Interviewer: The target is ribosome-binding factor A. Every structure and change in binding here is a prediction, not a measurement.

Target sequence: MPYRLAKTNELIKQELGKIIFREEEFGQGILLTILDVKSSVNLRDAAITISVLPSLKGEEVLKQLTARIGFLQHQLNKTLNMHPVPRIRFVLNNTKETSQNLDILLNKLKSEDVHD

Starting minibinder: MDDDDRRRRRRRRRRRRKLRQLRQMKRLLERIRRYLKENDGDGDDDDGEDEFDLLDQKLQTFLPNVEQLIKEAQ

Backbone model:
């Protein structure tokens, strides 16, 4: 991966992660992380792969981010000192079987530790 | 006290709440990983533990991203 492309992907991942944490709420017990950022070679577009726990909430979170994508893009443009800033889009990384097993185990441990 | 001060206070309370929730999720994921390692029996059994290895690999992906987010949001 070219140095400029790799640097851009890392900057987007860091700054967009902070923006989403600051500006979005998904409800209790929902965790979103950015797994990967892939910008096109010409830096016009960037695909933002997200992962959501519990995986059941993945589509709901994706829908919220996509509906607010203009606002999130604007925040990213203000933060990044680069030209151009890639146009973002979100892609859900939902590895069905393994994510469901993690959800089940998370629920079991929550029940055993906290009665609330 | 003016409206800007009230908005800053609300944003700080929301950020603190989100950080507490994120740290709680991190601790839960760390406990799951510890549980998987302690019940893995890795020294003696290979093939019967593939599901645990896959779950551990997923946790290895989630935990560093969660830790990075906590550091970035503080």
């Amino acid at each position: 991966m070219p140095y400029r492309l790799a640097k851009t992907n890392e900057l987007i991942k860091q700054e967009l992660g902070k923006i989403i944490f600051r500006e979005e709420e998904f409800g209790q017990g929902i965790l979103l992380t950015i797994l990967d950022v892939k910008s096109s070679v010409n830096l016009r577009d960037a695909a933002i792969t997200i992962s959501v726990l519990p995986s059941l909430k993945g589509e709901e979170v994706l829908k919220q981010l996509t509906a607010r994508i203009g606002f999130l893009q604007h925040q990213l443009n203000k933060t990044l000192n680069m030209h151009p800033v890639p146009r973002i889009r979100f892609v859900l990384n939902n590895t069905k079987e393994t994510s469901q097993n993690l959800d089940i185990l998370l629920n079991k441990l929550k029940s055993e530790d906290v009665h609330d | 006290m003016d409206d800007d001060d009230r908005r800053r206070r609300r944003r700080r309370r929301r950020r603190r709440r989100k950080l507490r929730q994120l740290r709680q999720m991190k601790r839960l994921l760390e406990r799951i990983r510890r549980y998987l390692k302690e019940n893995d029996g890795d020294g003696d059994d290979d093939d019967g533990e593939d599901e645990f290895d896959l779950l551990d690999q997923k946790l290895q992906t989630f935990l560093p991203n969660v830790e990075q987010l906590i550091k970035e949001a503080q």

What happens with binder mutations p.Leu28Gln + p.Arg31Leu + p.Phe62Tyr + p.Glu72Gln?

Designer: Leu28 lies against target Leu106, Leu109 and Lys110, and Phe62 against target Ser51 and Leu53. Arg31 and Glu72 form salt bridges with target Asp113 and Lys18, respectively. The mutant underperforms in silico, leaving the starting design as the incumbent. No reliable pose emerges; lost packing or charge pairing could be responsible.

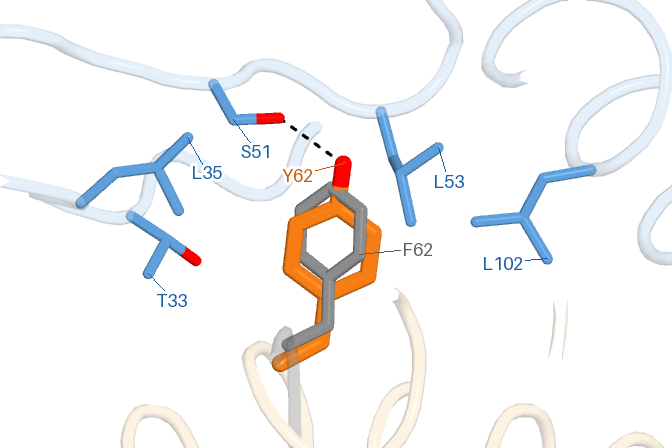
Binder p.Phe62Tyr, with the old side chain gray and the new one orange, sits near target Thr33, Leu35, Ser51, Leu53 and Leu102 in blue. Only one of the repeated predictions is pictured each time, with dashes for its possible hydrogen bonds; some don't hold up in repeat predictions, and the text doesn't count them.

Interviewer: What about p.Leu55Met?

Designer: Leu55, in the binder's second helix, touches target Asn101 and Leu102. The mutant is predicted to bind better and becomes the incumbent. Methionine keeps both contacts, and binder Lys58 now reaches target Leu102. A flexible, unbranched side chain may settle more easily against this target helix.

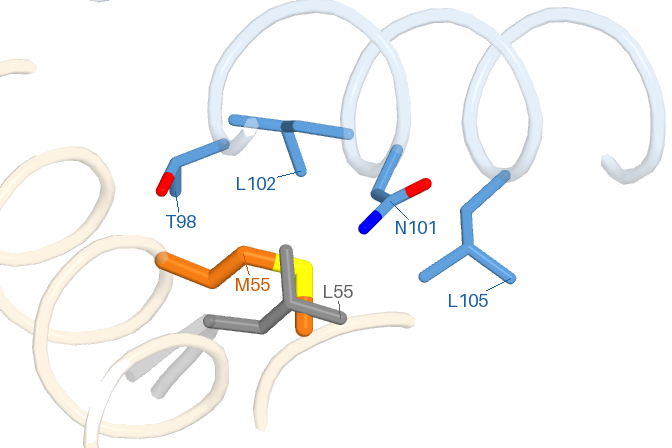
Binder p.Leu55Met is shown with target Thr98, Asn101, Leu102 and Leu105.

Interviewer: And p.Lys18Arg + p.Arg31Lys + p.Lys37Asp + p.Asp40Ile?

Designer: In the first helix, binder Lys18 hydrogen-bonds to the target backbone at Phe21, Arg22 and Glu24, resting against Phe21 and Glu25. Binder Arg31 touches target Leu109 and pairs with Glu112 and Asp113. Binder Lys37 and loop residue Asp40 make no lasting contact. This is expected to be a weaker binder and is dropped. Its placement is too uncertain to show why.

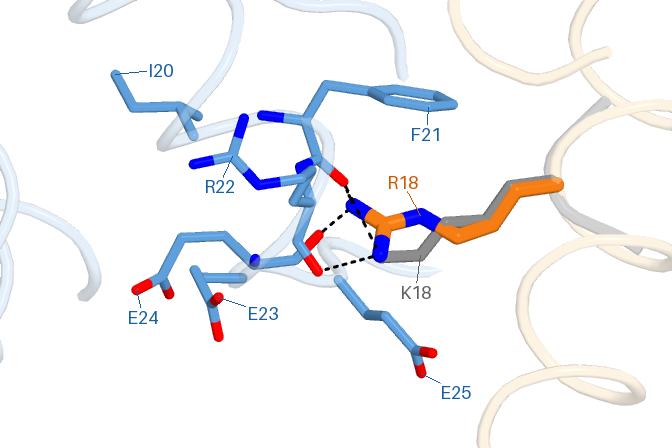
Binder p.Lys18Arg appears beside target Ile20 through Glu25.

Interviewer: What does p.Lys18Arg do alone?

Designer: It replaces that same backbone-bonding lysine and is predicted to diminish binding, so the incumbent stays. Arginine keeps the hydrogen bonds, adding packing with target Arg22 and a salt bridge to Glu25. These contacts don't explain the loss.

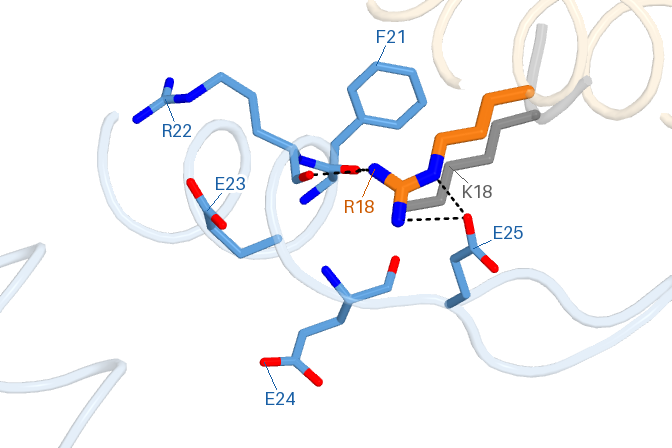
Binder p.Lys18Arg is drawn with target Phe21 through Glu25.

Interviewer: How about p.Lys18Arg + p.Met25Gln + p.Leu54Phe + p.Leu69Lys?

Designer: Besides that lysine's contacts, Met25 touches target Gly29 and Leu31, Leu54 meets target Thr98, and Leu69 meets target Phe21. The mutant is predicted to bind far worse and is discarded. It has no dependable pose, though polar replacements at nonpolar contacts are plausible culprits.

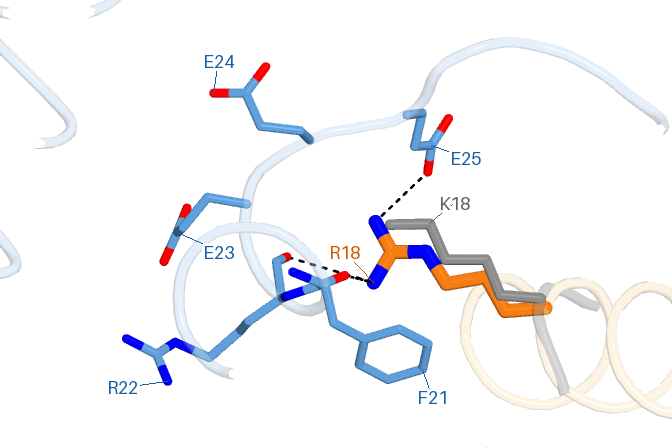
Target Phe21 through Glu25 accompany binder p.Lys18Arg.

Interviewer: And p.Leu29His?

Designer: Leu29, in the first helix, only grazes target Leu31, Leu53 and Leu106. The mutant underperforms badly in silico and is set aside. It cannot be placed reliably, but this greasy patch probably offers polar histidine no suitable partner.

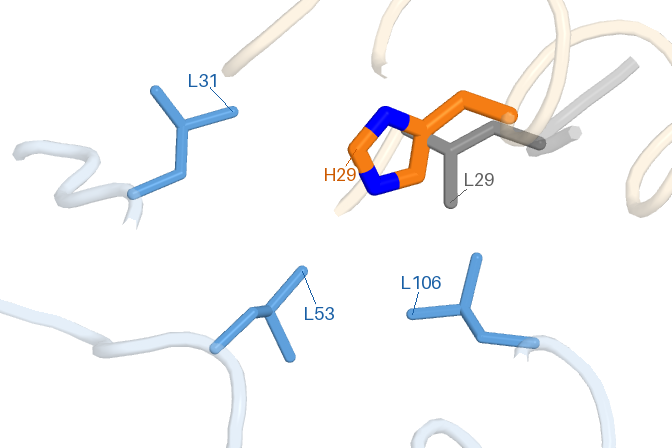
Binder p.Leu29His is shown with target Leu31, Leu53 and Leu106.

Interviewer: What comes of p.Thr61Ala?

Designer: Thr61, in the second helix, rests on target strand residues Thr33 and Leu35. Predicted binding is about the same, so the incumbent stands. Alanine hardly reaches either, while binder Tyr35 gains contact with target Leu105. The threonine's packing seems dispensable, or is offset.

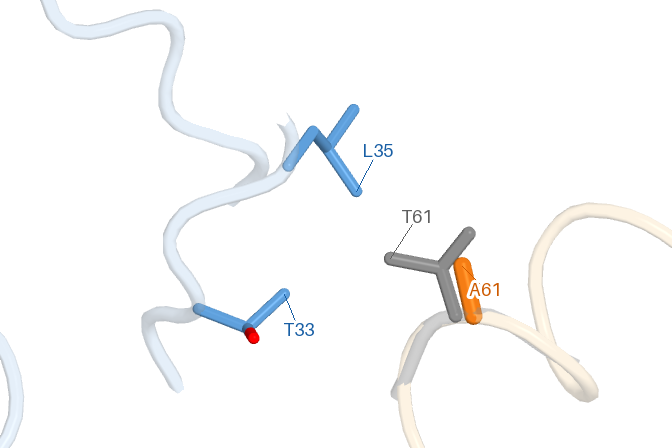
Binder p.Thr61Ala appears with target Thr33 and Leu35.

Interviewer: And p.Arg14Glu + p.Lys18Gln + p.Leu22Arg + p.Leu54Val?

Designer: Arg14 bonds to target Glu23's backbone and pairs with Glu25, while binder Lys18 holds the neighbouring backbone. Binder Leu22 and Leu54 touch target Phe21 and Thr98, respectively. This is expected to be a much weaker binder and is not kept. No trustworthy pose results; removing positive charge beside an acidic loop may contribute.

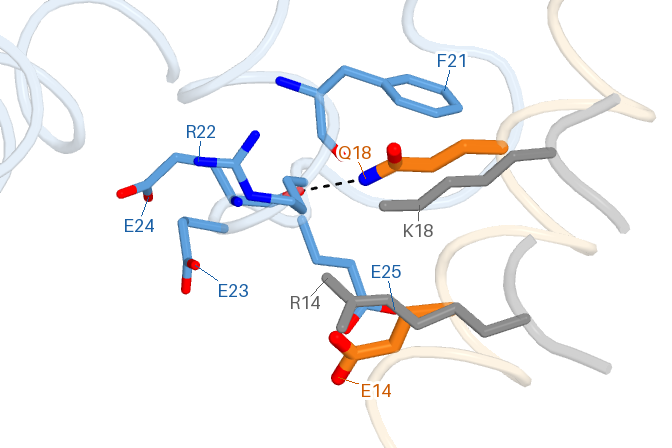
Binder p.Arg14Glu + p.Lys18Gln is drawn with target Phe21 through Glu25.

Interviewer: What about p.Phe62His?

Designer: Phe62, in the second helix, lies across target strand residues Leu31 to Thr33 and Ser51 to Leu53. The mutation is predicted to boost binding greatly and is carried forward. Histidine keeps most of that packing and hydrogen-bonds to target Thr33 and Ser51, while binder Asn65 gains a bond to target Leu32's backbone. Its ring nitrogens likely satisfy hydroxyl groups that phenylalanine can only cover.

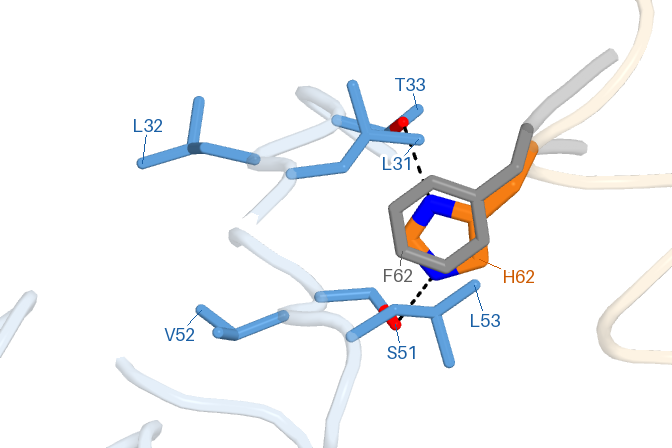
Binder p.Phe62His faces target Leu31 to Thr33 and Ser51 to Leu53.

Interviewer: How does p.Met25Ile fare?

Designer: Met25, in the first helix, contacts target Gly29 and Leu31. The mutant is predicted to bind worse, so methionine stays. Isoleucine touches the same residues, leaving the cause unclear, though its branched shape may fit less well.

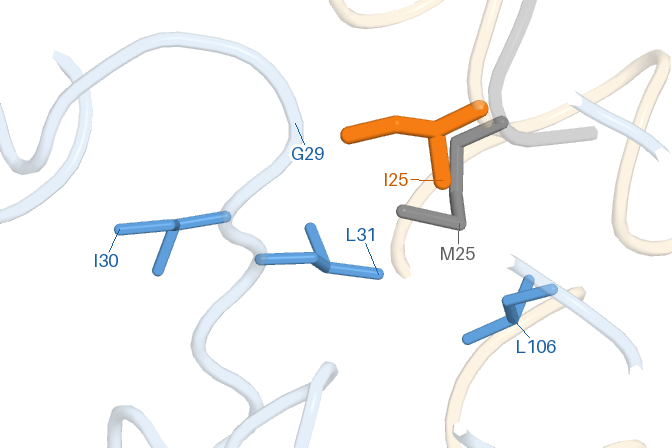
Binder p.Met25Ile is shown with target Gly29, Ile30, Leu31 and Leu106.

Interviewer: And p.Lys18Thr?

Designer: Binder Lys18 still bonds to the target backbone and leans on Phe21 and Glu25. The mutant underperforms in silico and is dropped. Threonine retains only the contact with target Phe21, probably being too short to reach the backbone.

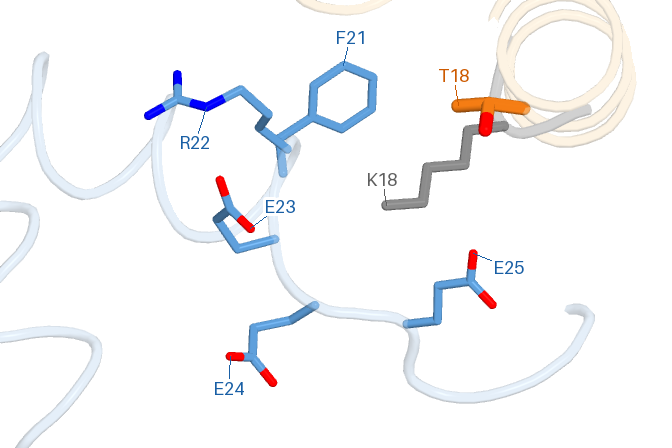
Binder p.Lys18Thr appears beside target Phe21 through Glu25.

Interviewer: What does p.Gln21Asp do?

Designer: Gln21, in the first helix, just brushes target Gln28. Predicted binding is essentially unchanged, and the incumbent remains. Aspartate makes equally slight contact, suggesting a peripheral position.

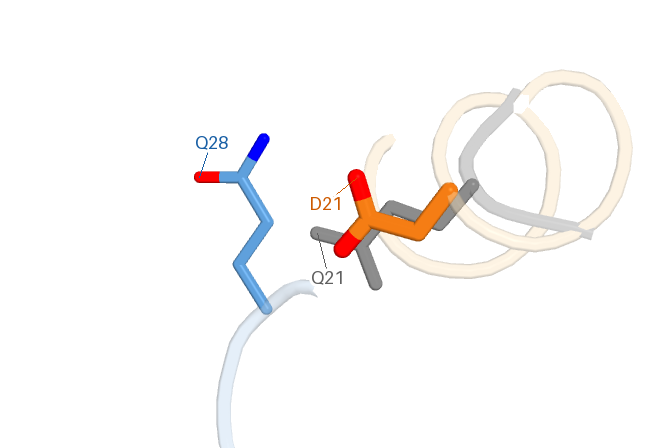
Binder p.Gln21Asp is drawn with target Gln28.

Interviewer: And p.Glu72Met?

Designer: Glu72, in the second helix, lies against target Lys18. The mutant roughly matches the incumbent in silico and is not adopted. Methionine keeps the contact, while binder His62 loses target Val52. The negative charge appears unnecessary.

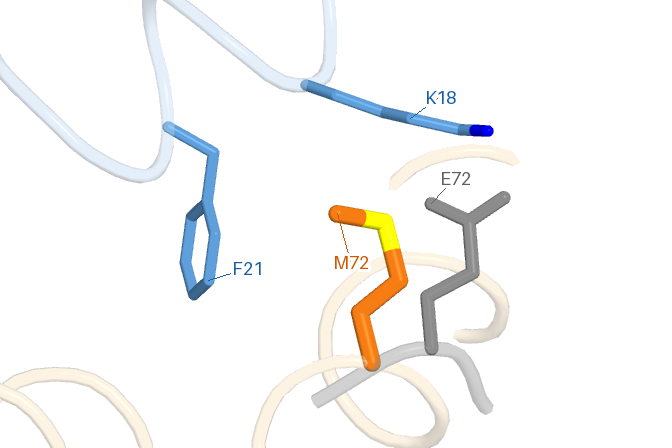
Binder p.Glu72Met is shown with target Lys18 and Phe21.

Interviewer: How about p.Leu28Asp + p.Met55Asn + p.Glu72Gln + p.Ala73Trp?

Designer: Leu28 touches target Leu109 and Lys110, and Met55 target Asn101 and Leu102. Glu72 meets target Lys18, and Ala73 target Phe21. The combination is predicted to diminish binding and is discarded. Asp28 sits near target Asp113, Asn55 bonds to target Leu102's backbone, Gln72 keeps its contact, and Trp73 adds target Arg22. Binder Leu29 loses target Leu53. Charge repulsion and lost packing may outweigh the gains.

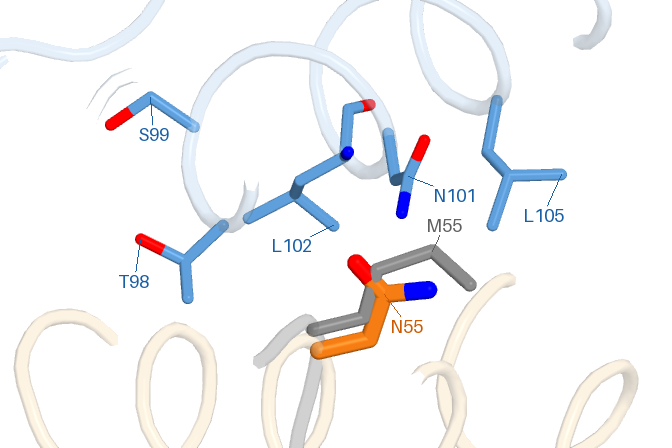
Binder p.Met55Asn appears with target Thr98, Ser99, Asn101, Leu102 and Leu105.

Interviewer: And p.Arg17Glu + p.Leu22Tyr + p.Leu28Glu + p.Leu29Phe?

Designer: Arg17 pairs with target Glu25. Leu22 touches target Phe21, Leu28 target Leu109 and Lys110, and Leu29 target Leu53. The mutant is predicted to bind far worse, so the incumbent holds. Its pose is unresolved; new acids near target acids, or crowding by the rings, could be to blame.

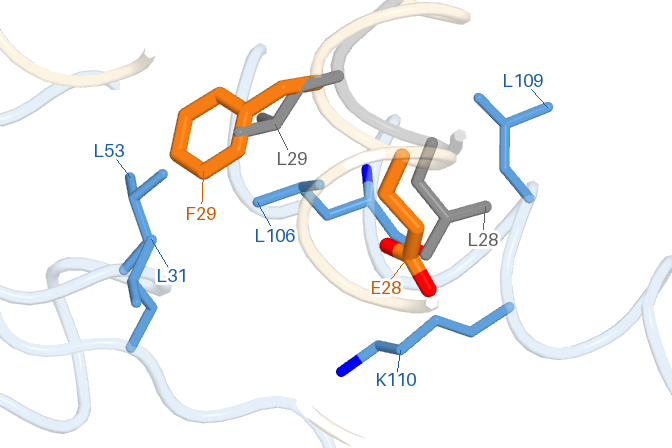
Binder p.Leu28Glu + p.Leu29Phe is overlaid on the earlier design's pose with target Leu31, Leu53, Leu106, Leu109 and Lys110.

Interviewer: What about p.Lys18Arg + p.Gln21Asp + p.Thr61Ala + p.Glu72Met?

Designer: Binder Lys18 holds the target backbone, Gln21 skims target Gln28, Thr61 meets target Thr33 and Leu35, and Glu72 meets target Lys18. The mutant outperforms the incumbent in silico and replaces it. Met72 adds target Phe21, while Arg18 keeps its packing but bonds only to target Phe21's backbone. Asp21 and Ala61 make faint contact, and binder Met25 and Val66 lose target Gly29 and Leu31, respectively. Singly, these mutations are predicted to be neutral or harmful, so the gain may depend on their combination or on binder His62. The contacts don't settle it.

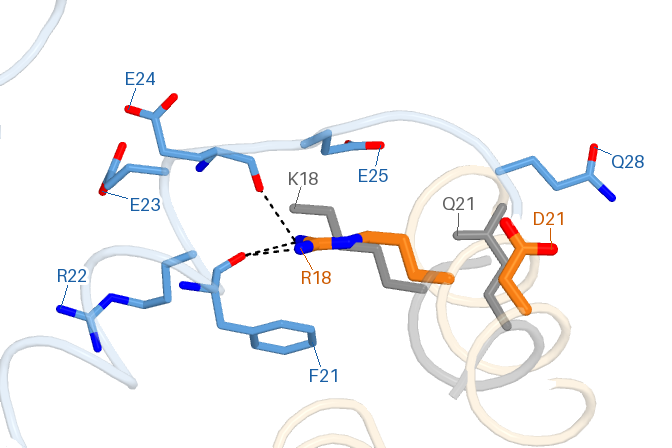
Binder p.Lys18Arg + p.Gln21Asp is shown with target Phe21 through Glu25 and Gln28.

Interviewer: And p.Asp21Trp + p.Glu51Leu + p.Leu59Arg + p.Ala73Glu?

Designer: Asp21 and Leu59 graze target Gln28 and Leu102, respectively; Glu51 touches target Asn101, and Ala73 target Phe21. This is expected to be a much weaker binder and is dropped. Trp21 now covers target Gly29 to Leu31, and the other replacements keep their neighbours. However, binder Arg17 and Arg18 lose target Glu25, and binder Leu29 loses target Leu53. Together, the mutations may displace the first helix.

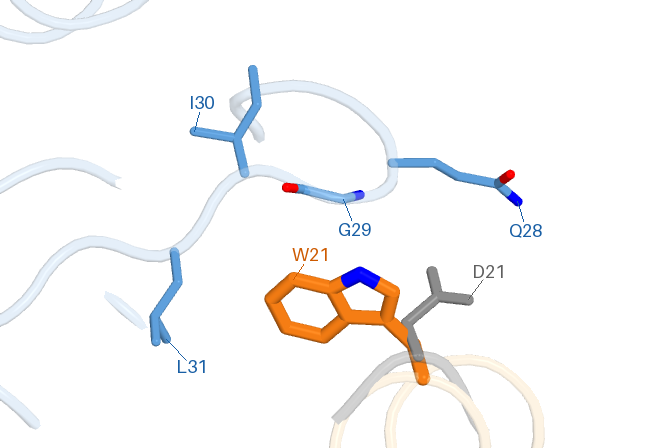
Binder p.Asp21Trp appears with target Gln28 through Leu31.

Interviewer: Which design comes out best?

Designer: The one carrying p.Lys18Arg + p.Gln21Asp + p.Leu55Met + p.Thr61Ala + p.Phe62His + p.Glu72Met. It is predicted to bind far better than the starting design, with a confidently modelled interface.

Final sequence: MDDDDRRRRRRRRRRRRRLRDLRQMKRLLERIRRYLKENDGDGDDDDGEDEFDLMDQKLQAHLPNVEQLIKMAQ

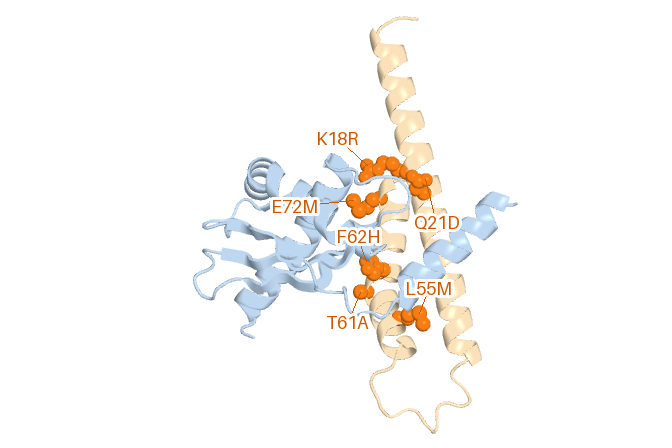
The final complex shows the target in pale blue, the binder in pale orange and the mutated side chains as orange spheres.

Interviewer: What does this target want from a binder?

Designer: Most clearly, the predictions favor histidine at binder position 62, bonding to target Thr33 and Ser51, with binder Asn65 alongside. They favor methionine at binder positions 25 and 55, and aliphatic side chains at 28, 29 and 32 against the target's leucines. Nonpolar residues at binder positions 22, 69, 72 and 73 surround target Phe21. Long, positive side chains at binder positions 14, 17 and 18 suit the region around target Glu25, though the choice of lysine or arginine at 18 depends on context.

The predictions disfavor histidine at binder position 29, isoleucine at 25 and threonine at 18. Less certainly, since the evidence comes from combined mutations, they discourage acids near target Glu25 or Asp113 and charged replacements at binder positions 22, 69 and 73.